# Shaping a nanobody against a SocA-like Panacea domain

The surface covered by the nanobody consisted of several helices and a neighbouring loop, with hydrophobic side chains lying among charged, mostly acidic ones. It belonged to an antitoxin SocA-like Panacea domain-containing protein from Hyphomicrobiales. All structures and binding outcomes described here were computed predictions, not measurements.

Target sequence: MKPEFDREKFKAVVHYLCRHAGDDFGRVKLHKALYFADMLHFIDKNEPLTGVDYVKQQFGPTARHLKWALDELARDGAMRVAQENYFGLPKYVFHSVREPASNRLSDDDRTLLDEVLKFVRNFSATAISELSHNEAWLAFGIGDVIPYETAYWLVPVEITDEDVEWAKAQPIALAS

Starting nanobody: EVQLVESGGGLVQAGGSLRLSCVASGITFYFLFPAWYRQPPGNERDWVATIIYRKEIYADSVKGRFTVSRDNAKNTLYLQMNSLEPEDTATYYCWDRVNKIWGQGTLVTVSS

A model of the two together, with the target as the first chain:
Amino acid sequence: MKPEFDREKFKAVVHYLCRHAGDDFGRVKLHKALYFADMLHFIDKNEPLTGVDYVKQQFGPTARHLKWALDELARDGAMRVAQENYFGLPKYVFHSVREPASNRLSDDDRTLLDEVLKFVRNFSATAISELSHNEAWLAFGIGDVIPYETAYWLVPVEITDEDVEWAKAQPIALAS
Amino acid sequence: EVQLVESGGGLVQAGGSLRLSCVASGITFYFLFPAWYRQPPGNERDWVATIIYRKEIYADSVKGRFTVSRDNAKNTLYLQMNSLEPEDTATYYCWDRVNKIWGQGTLVTVSS
Repeated sequence: MKPEFDREKFKAVVHYLCRHAGDDFGRVKLHKALYFADMLHFIDKNEPLTGVDYVKQQFGPTARHLKWALDELARDGAMRVAQENYFGLPKYVFHSVREPASNRLSDDDRTLLDEVLKFVRNFSATAISELSHNEAWLAFGIGDVIPYETAYWLVPVEITDEDVEWAKAQPIALAS
Repeated sequence: EVQLVESGGGLVQAGGSLRLSCVASGITFYFLFPAWYRQPPGNERDWVATIIYRKEIYADSVKGRFTVSRDNAKNTLYLQMNSLEPEDTATYYCWDRVNKIWGQGTLVTVSS
């Protein structure tokens, strides 16, 4: 089953995360925060928060439309995106100028996002990436869409070979 | 240094109750993926319960008898164990998947 993508809610979620993030919040952590928010929502409600596709990339699951959301928020004057040098590497810094569109985010949505931000804030991007390198990560190739049903692999129970084969067999997981 | 410390174990009669606690120390820490495991004497460690965000998930052997909960303000994970049976005798451990650490364990002995 492929959940529906809500473009405007996704943009509001991105804005909320950037507005309420701590000092050490870059693009890698943003992708991870989005991933965990959608996957935890899916575990809780059997539907994602935003429905965006997460694609397996070199540094972990990445939200397909994040660049669009950041570009639109910047174009609208809601947010500024800057690039800083961090030990010889580019680091994107996000500065929210306006409040996020609150009519798109319920109280439950904000509670979830706050919990995800606490989680992401307390751990390095490397530690968060290692957590996302679970059986779902191992089951798919670079460029594959990682299906939402794999959110249940975040449960700290023993994953069997049968669970892995079940996940690979899901039709939505391999749709292109 | 992050540490997990379990407490609340002890000797209890069958049908009794115990409440276990697991306190995280060393840093401010939030249990998004905490779990309880147990190791019966002479056996391997078995999963008991977890809480992911707001969803509680239990092993079949403890459903209806055990309740997992957490208090993030106190960095504490709880396991309320009711209707205890001799088969529940084990050392109970909390597990933090994010930091990949175990607590030292707390022994629960259920006598018949």

Residues are numbered sequentially along each chain, not by an antibody scheme. In the starting model, the nanobody's CDR1 loop lay against target L40, K118 and F119, CDR2 against target I43, D44 and D108, and CDR3 against target F123, L131 and L154. Each variant was made from the current lead, the best design up to that point, and compared with it.

## CDR3 and the target loop around L154

The variant T28D/F29Y/I52V/R97K was predicted to be highly advantageous. In CDR3, R97 had rested against target L131 and L154 and hydrogen-bonded to the L154 backbone. K97 kept that bond, added one to the backbone of target W153, and lay against L154 and P156. Exposed backbone carbonyls are natural partners for a lysine's amino group. Binder W47 and T50 also gained hydrogen bonds to the target P156 backbone, while binder Y37 lost its own.

In CDR1, D28 made a backbone hydrogen bond to target N122, which Y29 also grazed. In CDR2, the smaller V52 kept target I43 and V155 but no longer reached L154. Better hydrogen bonding along the target loop may explain the gain, although no single mutation could be credited. All four were carried forward as the current lead.

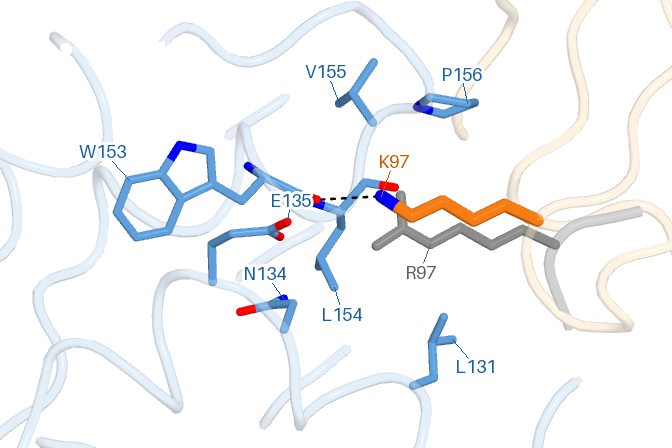
R97K is shown near target W153, L154 and P156, with the old side chain in gray, the new one in orange and target residues in blue. Here and below, any dashes link polar atoms that lie close in one sampled model; some don't hold up in repeat predictions, and the text doesn't count them.

For D28E/L32I/K97T/N99D, the prediction was strongly deleterious. The short T97 touched target L131 but lacked the lysine's bonds to the W153 and L154 backbone, and binder W47 and T50 lost their bonds to target P156. E28 had no stable partner, whereas I32 and D99 stayed against target F119 and F123, respectively. A looser hold on the target loop was a plausible cause, though placing a carboxylate against a phenyl ring may also have cost something.

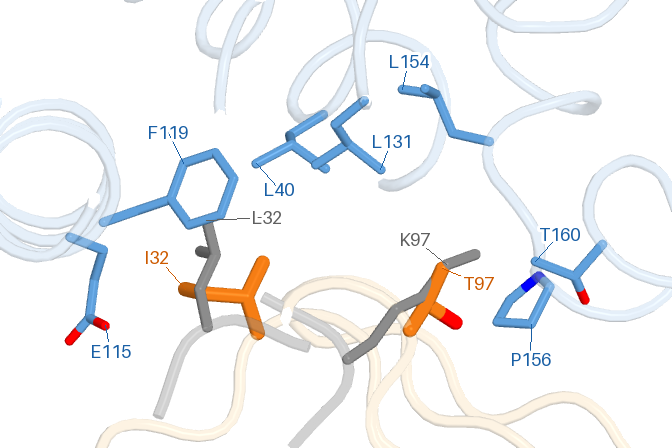
K97T and L32I are shown with target F119, L131, L154 and P156.

## The helical faces around F119 and I43

Y30S, a single mutation in CDR1, was predicted to be severely damaging. The tyrosine had hydrogen-bonded to target E115 and stretched across E115, K118, F119 and N122, while serine only brushed K118. Binder W47 and T50 again lost their bonds to target P156. Serine kept a hydroxyl but was probably too short to cover this helical face.

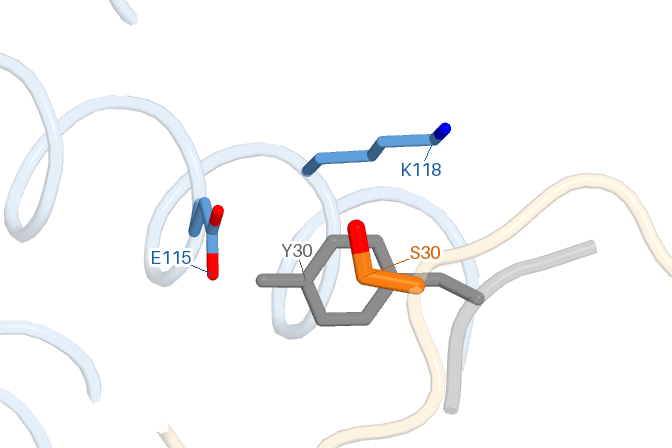
Y30S is shown beside target E115 and K118, with the old binder overlaid on the new pose.

The combination D28E/V52L/K55Y/N99K was predicted to be highly deleterious. In the current lead, CDR2 residues V52 and K55 had both leaned on target I43, while D28 met target N122 and N99 met target F123. The variant could not be placed reliably on the target, so no new contacts were available to explain the result.

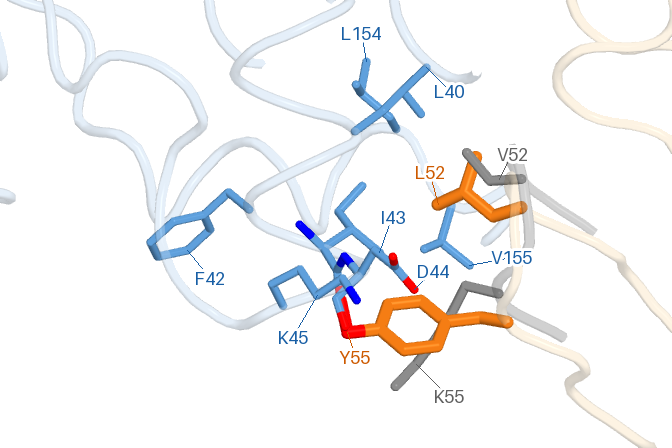
V52L and K55Y are shown with target I43, D44, L154 and V155.

In CDR3, N99L was predicted to be beneficial. Both side chains lay against target F123, but leucine offered the ring a nonpolar surface in place of a polar amide, probably a better match. Binder Y29 also settled against target F119, N122 and F123. These gains apparently outweighed the loss of binder V98's contact with target F123 and binder K97's bond to target L154. The mutation joined the current lead.

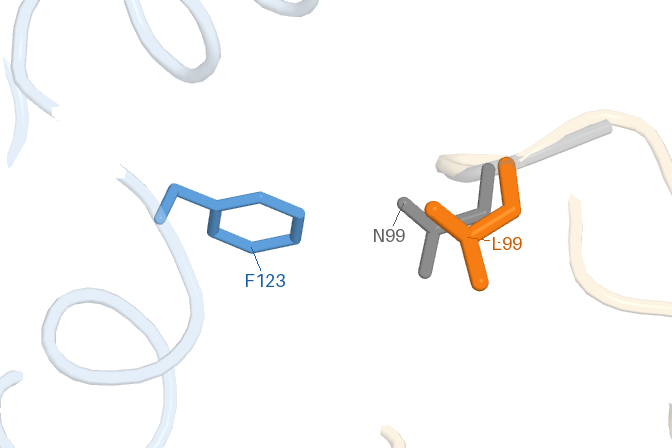
N99L is shown next to target F123, with the old binder overlaid on the new pose.

Y30N was predicted to be neutral. Asparagine replaced the tyrosine's hydrogen bond to target E115 with one to that residue's backbone, and it still lay against K118 and F119. Binder N72 and N75 gained hydrogen bonds to target K118, while binder K100 lost its contacts with target D163 and W166. Taken with the serine result, this suggested that position 30 could do without a ring if it still engaged the helix. The current lead kept Y30.

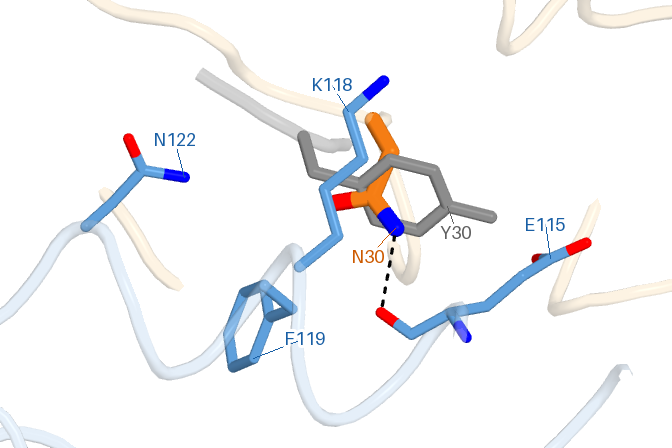
Y30N is shown with target E115, K118, F119 and N122.

## CDR1 and the hydrophobic surface from F36 to F123

A strongly damaging effect was predicted for D28I/Y30K/F33Y/P34L, all in CDR1. K30 only skimmed target E115 and K118, giving up the tyrosine's hydrogen bond and bringing a positive charge near a target lysine. F33 had nestled among target F36, L40, L154 and P156. Y33 exchanged F36 for I43 and carried a hydroxyl into these nonpolar surroundings. Binder positions 28 and 34 remained marginal to the interface, so positions 30 and 33 were the likelier causes, though neither was isolated.

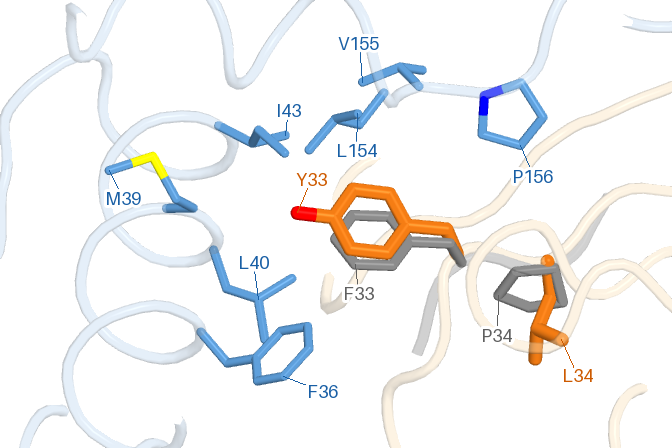
F33Y and P34L are shown with target F36, L40, I43, L154 and P156.

Y30N/L32F/V52M/K55L was predicted to be deleterious. F32 kept the leucine's contacts with target F36, L40 and F119 and added V116. M52 reached target L40 and L154 but left I43, and L55 lacked the lysine's hydrogen bond to the target I43 backbone. N30 no longer touched target F119.

Meanwhile, binder F33 lost target L40, and binder Y29 lost target F119 and N122. The larger side chains may have gained their contacts by displacing their neighbours. Since Y30N alone had been tolerated, the cost probably arose from the other mutations or from the combination.

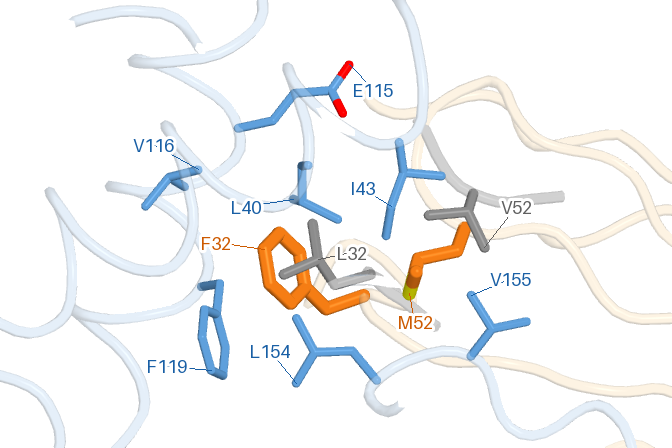
L32F and V52M are shown with target L40, I43, V116, F119 and V155.

On its own, F33M was predicted to be damaging. Methionine retained target L154 and P156 but lost F36 and L40. The phenyl ring had bridged a target helix and the target loop, and a narrower, flexible chain apparently could not fill the same space despite being hydrophobic.

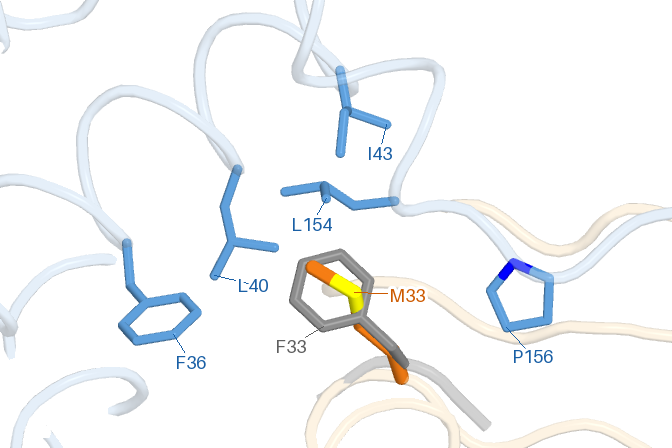
F33M is shown among target F36, L40, L154 and P156.

The reversion Y29F was predicted to be deleterious. Tyrosine had contacted target F119, N122 and F123, whereas phenylalanine kept only F119. Binder Y30, L32 and F33 also gave up some packing, and a new salt bridge from binder D28 to target K118 evidently did not compensate. The hydroxyl had no identified hydrogen bond, so its role was uncertain, but it may have helped orient the ring at this partly polar edge.

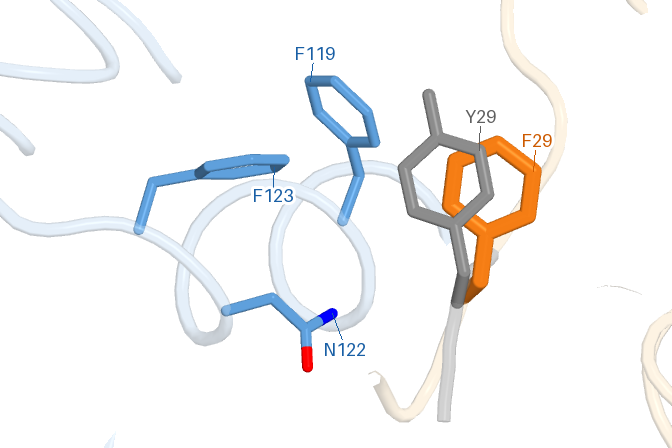
Y29F is shown beside target F119, N122 and F123.

## The acidic patch and its nonpolar neighbours

In CDR2, R54Y was predicted to be highly damaging. Arginine had formed salt bridges with target D44 and D108, despite the like charge of target K45 nearby. Tyrosine made only glancing contact with target D44 and T111. An uncharged ring cannot pair with carboxylates as a guanidinium group does, which probably accounted for much of the loss.

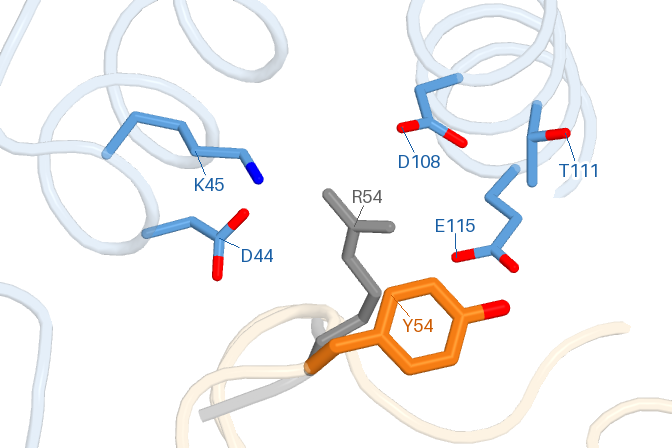
R54Y is shown with target D44, K45, D108 and T111.

The prediction for F33L, in CDR1, was deleterious. Leucine held on to target L154 but lost F36, L40 and P156. As with methionine, an aliphatic side chain failed to span the site, supporting the inference that the breadth of phenylalanine mattered as well as its hydrophobicity.

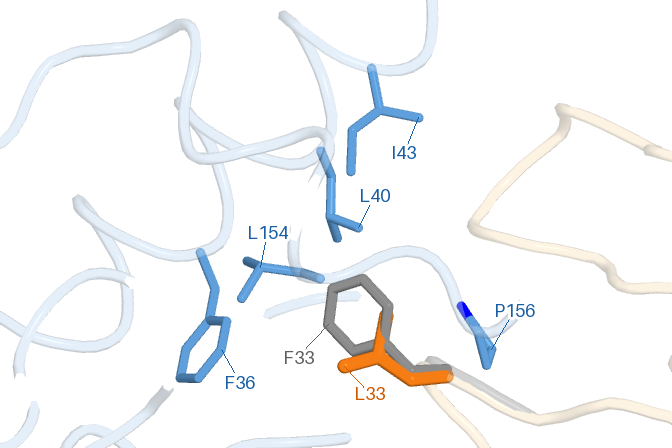
F33L is shown among target F36, L40, L154 and P156.

L32V/T50D/K55R/K100L, spread across all three CDRs, was predicted to be severely deleterious. No dependable arrangement of the complex emerged, so only the former contacts offered clues. L32 had filled the space by target F36, L40 and F119, and T50 and K55 had bonded to the backbones of target P156 and I43, respectively. K100 had paired with target D163 and rested on W166. Leucine could not preserve that salt bridge, and aspartate is a poor partner for a backbone carbonyl, but the cause remained unresolved.

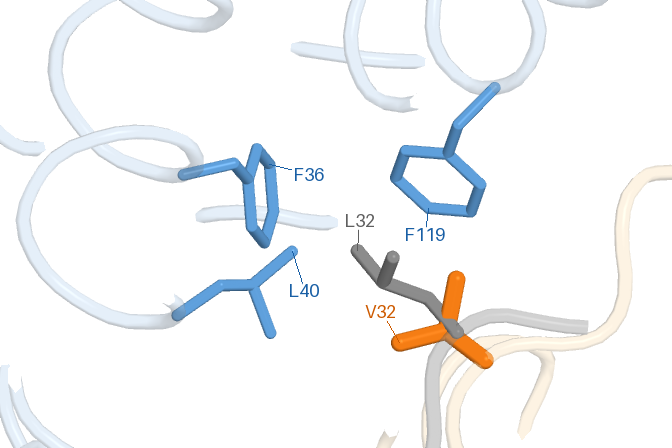
L32V is shown with target F36, L40 and F119.

The variant Y29L/Y53Q/V98W/K100H was predicted to be strongly damaging. L29 gave up the tyrosine's packing and merely grazed target K118 and N122. In CDR2, Y53 had covered target D44, L112 and E115, while Q53 touched L40 and D44. In CDR3, the bulky W98 kept target L131 and reached F36, N134 and L154, but left F119. H100 stayed on target W166 without the salt bridge to D163. Binder L32 and F33 both lost target F36, so the tryptophan may have competed with them, although any of the four mutations could have contributed.

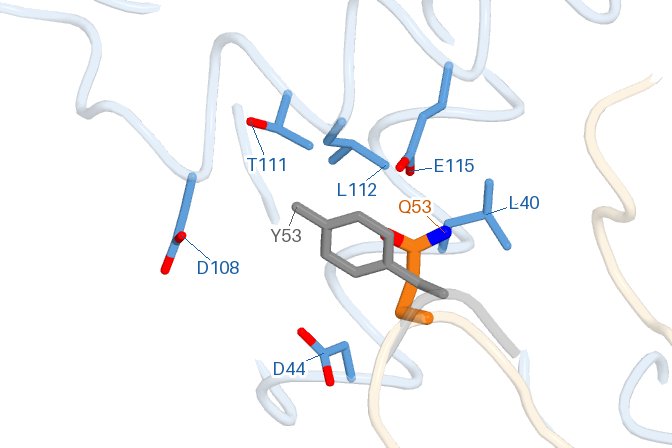
Y53Q is shown with target L40, D44, L112 and E115.

## The close fit around P156

A35Y, at the end of CDR1, was predicted to be highly deleterious. Alanine's methyl group had sat against target P156. Tyrosine formed a hydrogen bond to that residue's backbone, but the nanobody shifted on the target. Binder W47 and T50 lost their own bonds to P156, and binder Y37 left target I159. The site probably had too little room for a ring, so the new bond came at the expense of the surrounding fit.

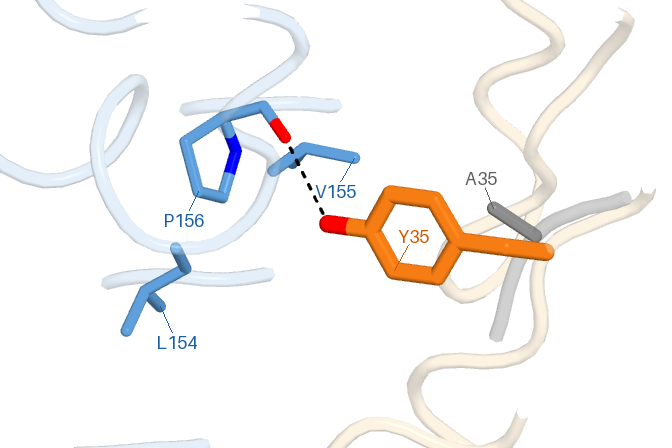
A35Y is shown beside target L154, V155 and P156.

## The interface as a whole

The best design overall carried T28D/F29Y/I52V/R97K/N99L. Together, these mutations were predicted to be highly advantageous relative to the starting nanobody, and the interface was modelled with confidence.

Final nanobody: EVQLVESGGGLVQAGGSLRLSCVASGIDYYFLFPAWYRQPPGNERDWVATIVYRKEIYADSVKGRFTVSRDNAKNTLYLQMNSLEPEDTATYYCWDKVLKIWGQGTLVTVSS

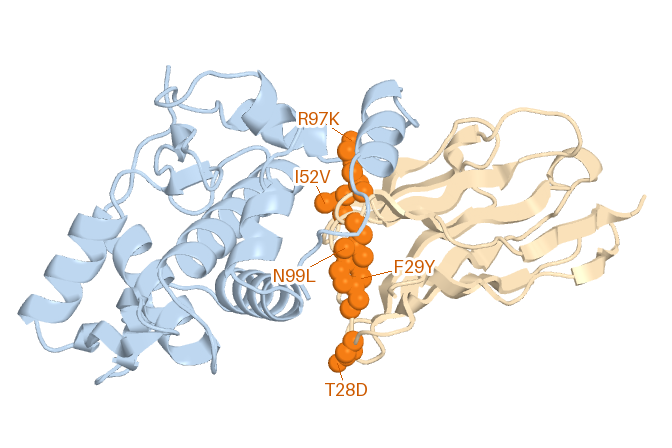
The whole final complex is shown with the target in pale blue, the binder in pale orange and the side chains that differ from the start as orange spheres.

On the target's hydrophobic surface, the predictions favored side chains of matching shape: phenylalanine at binder position 33 to span target F36, L40, L154 and P156, leucine at 99 against target F123, and tyrosine over phenylalanine at 29. Binder position 30 did best with tyrosine or asparagine, both of which bonded to target E115 while covering K118 and F119. Binder L32, V52 and V98 completed the nonpolar contact, though none was varied alone.

Among the polar contacts, the predictions favored a positively charged arginine at binder position 54, facing target D44 and D108. The best design also paired binder K97 with target E135 and the W153 backbone, and binder K100 with target D163, but support for these lysines came only from combined mutations. Beside target P156, the preferred arrangement was a small residue at binder position 35, with binder W47 and T50 bonded to the target backbone.

The changes to avoid, by these predictions, were removing the charge at binder position 54, shrinking 30 to serine, replacing the ring at 33 with an aliphatic chain, and adding bulk that won new contacts by displacing established ones.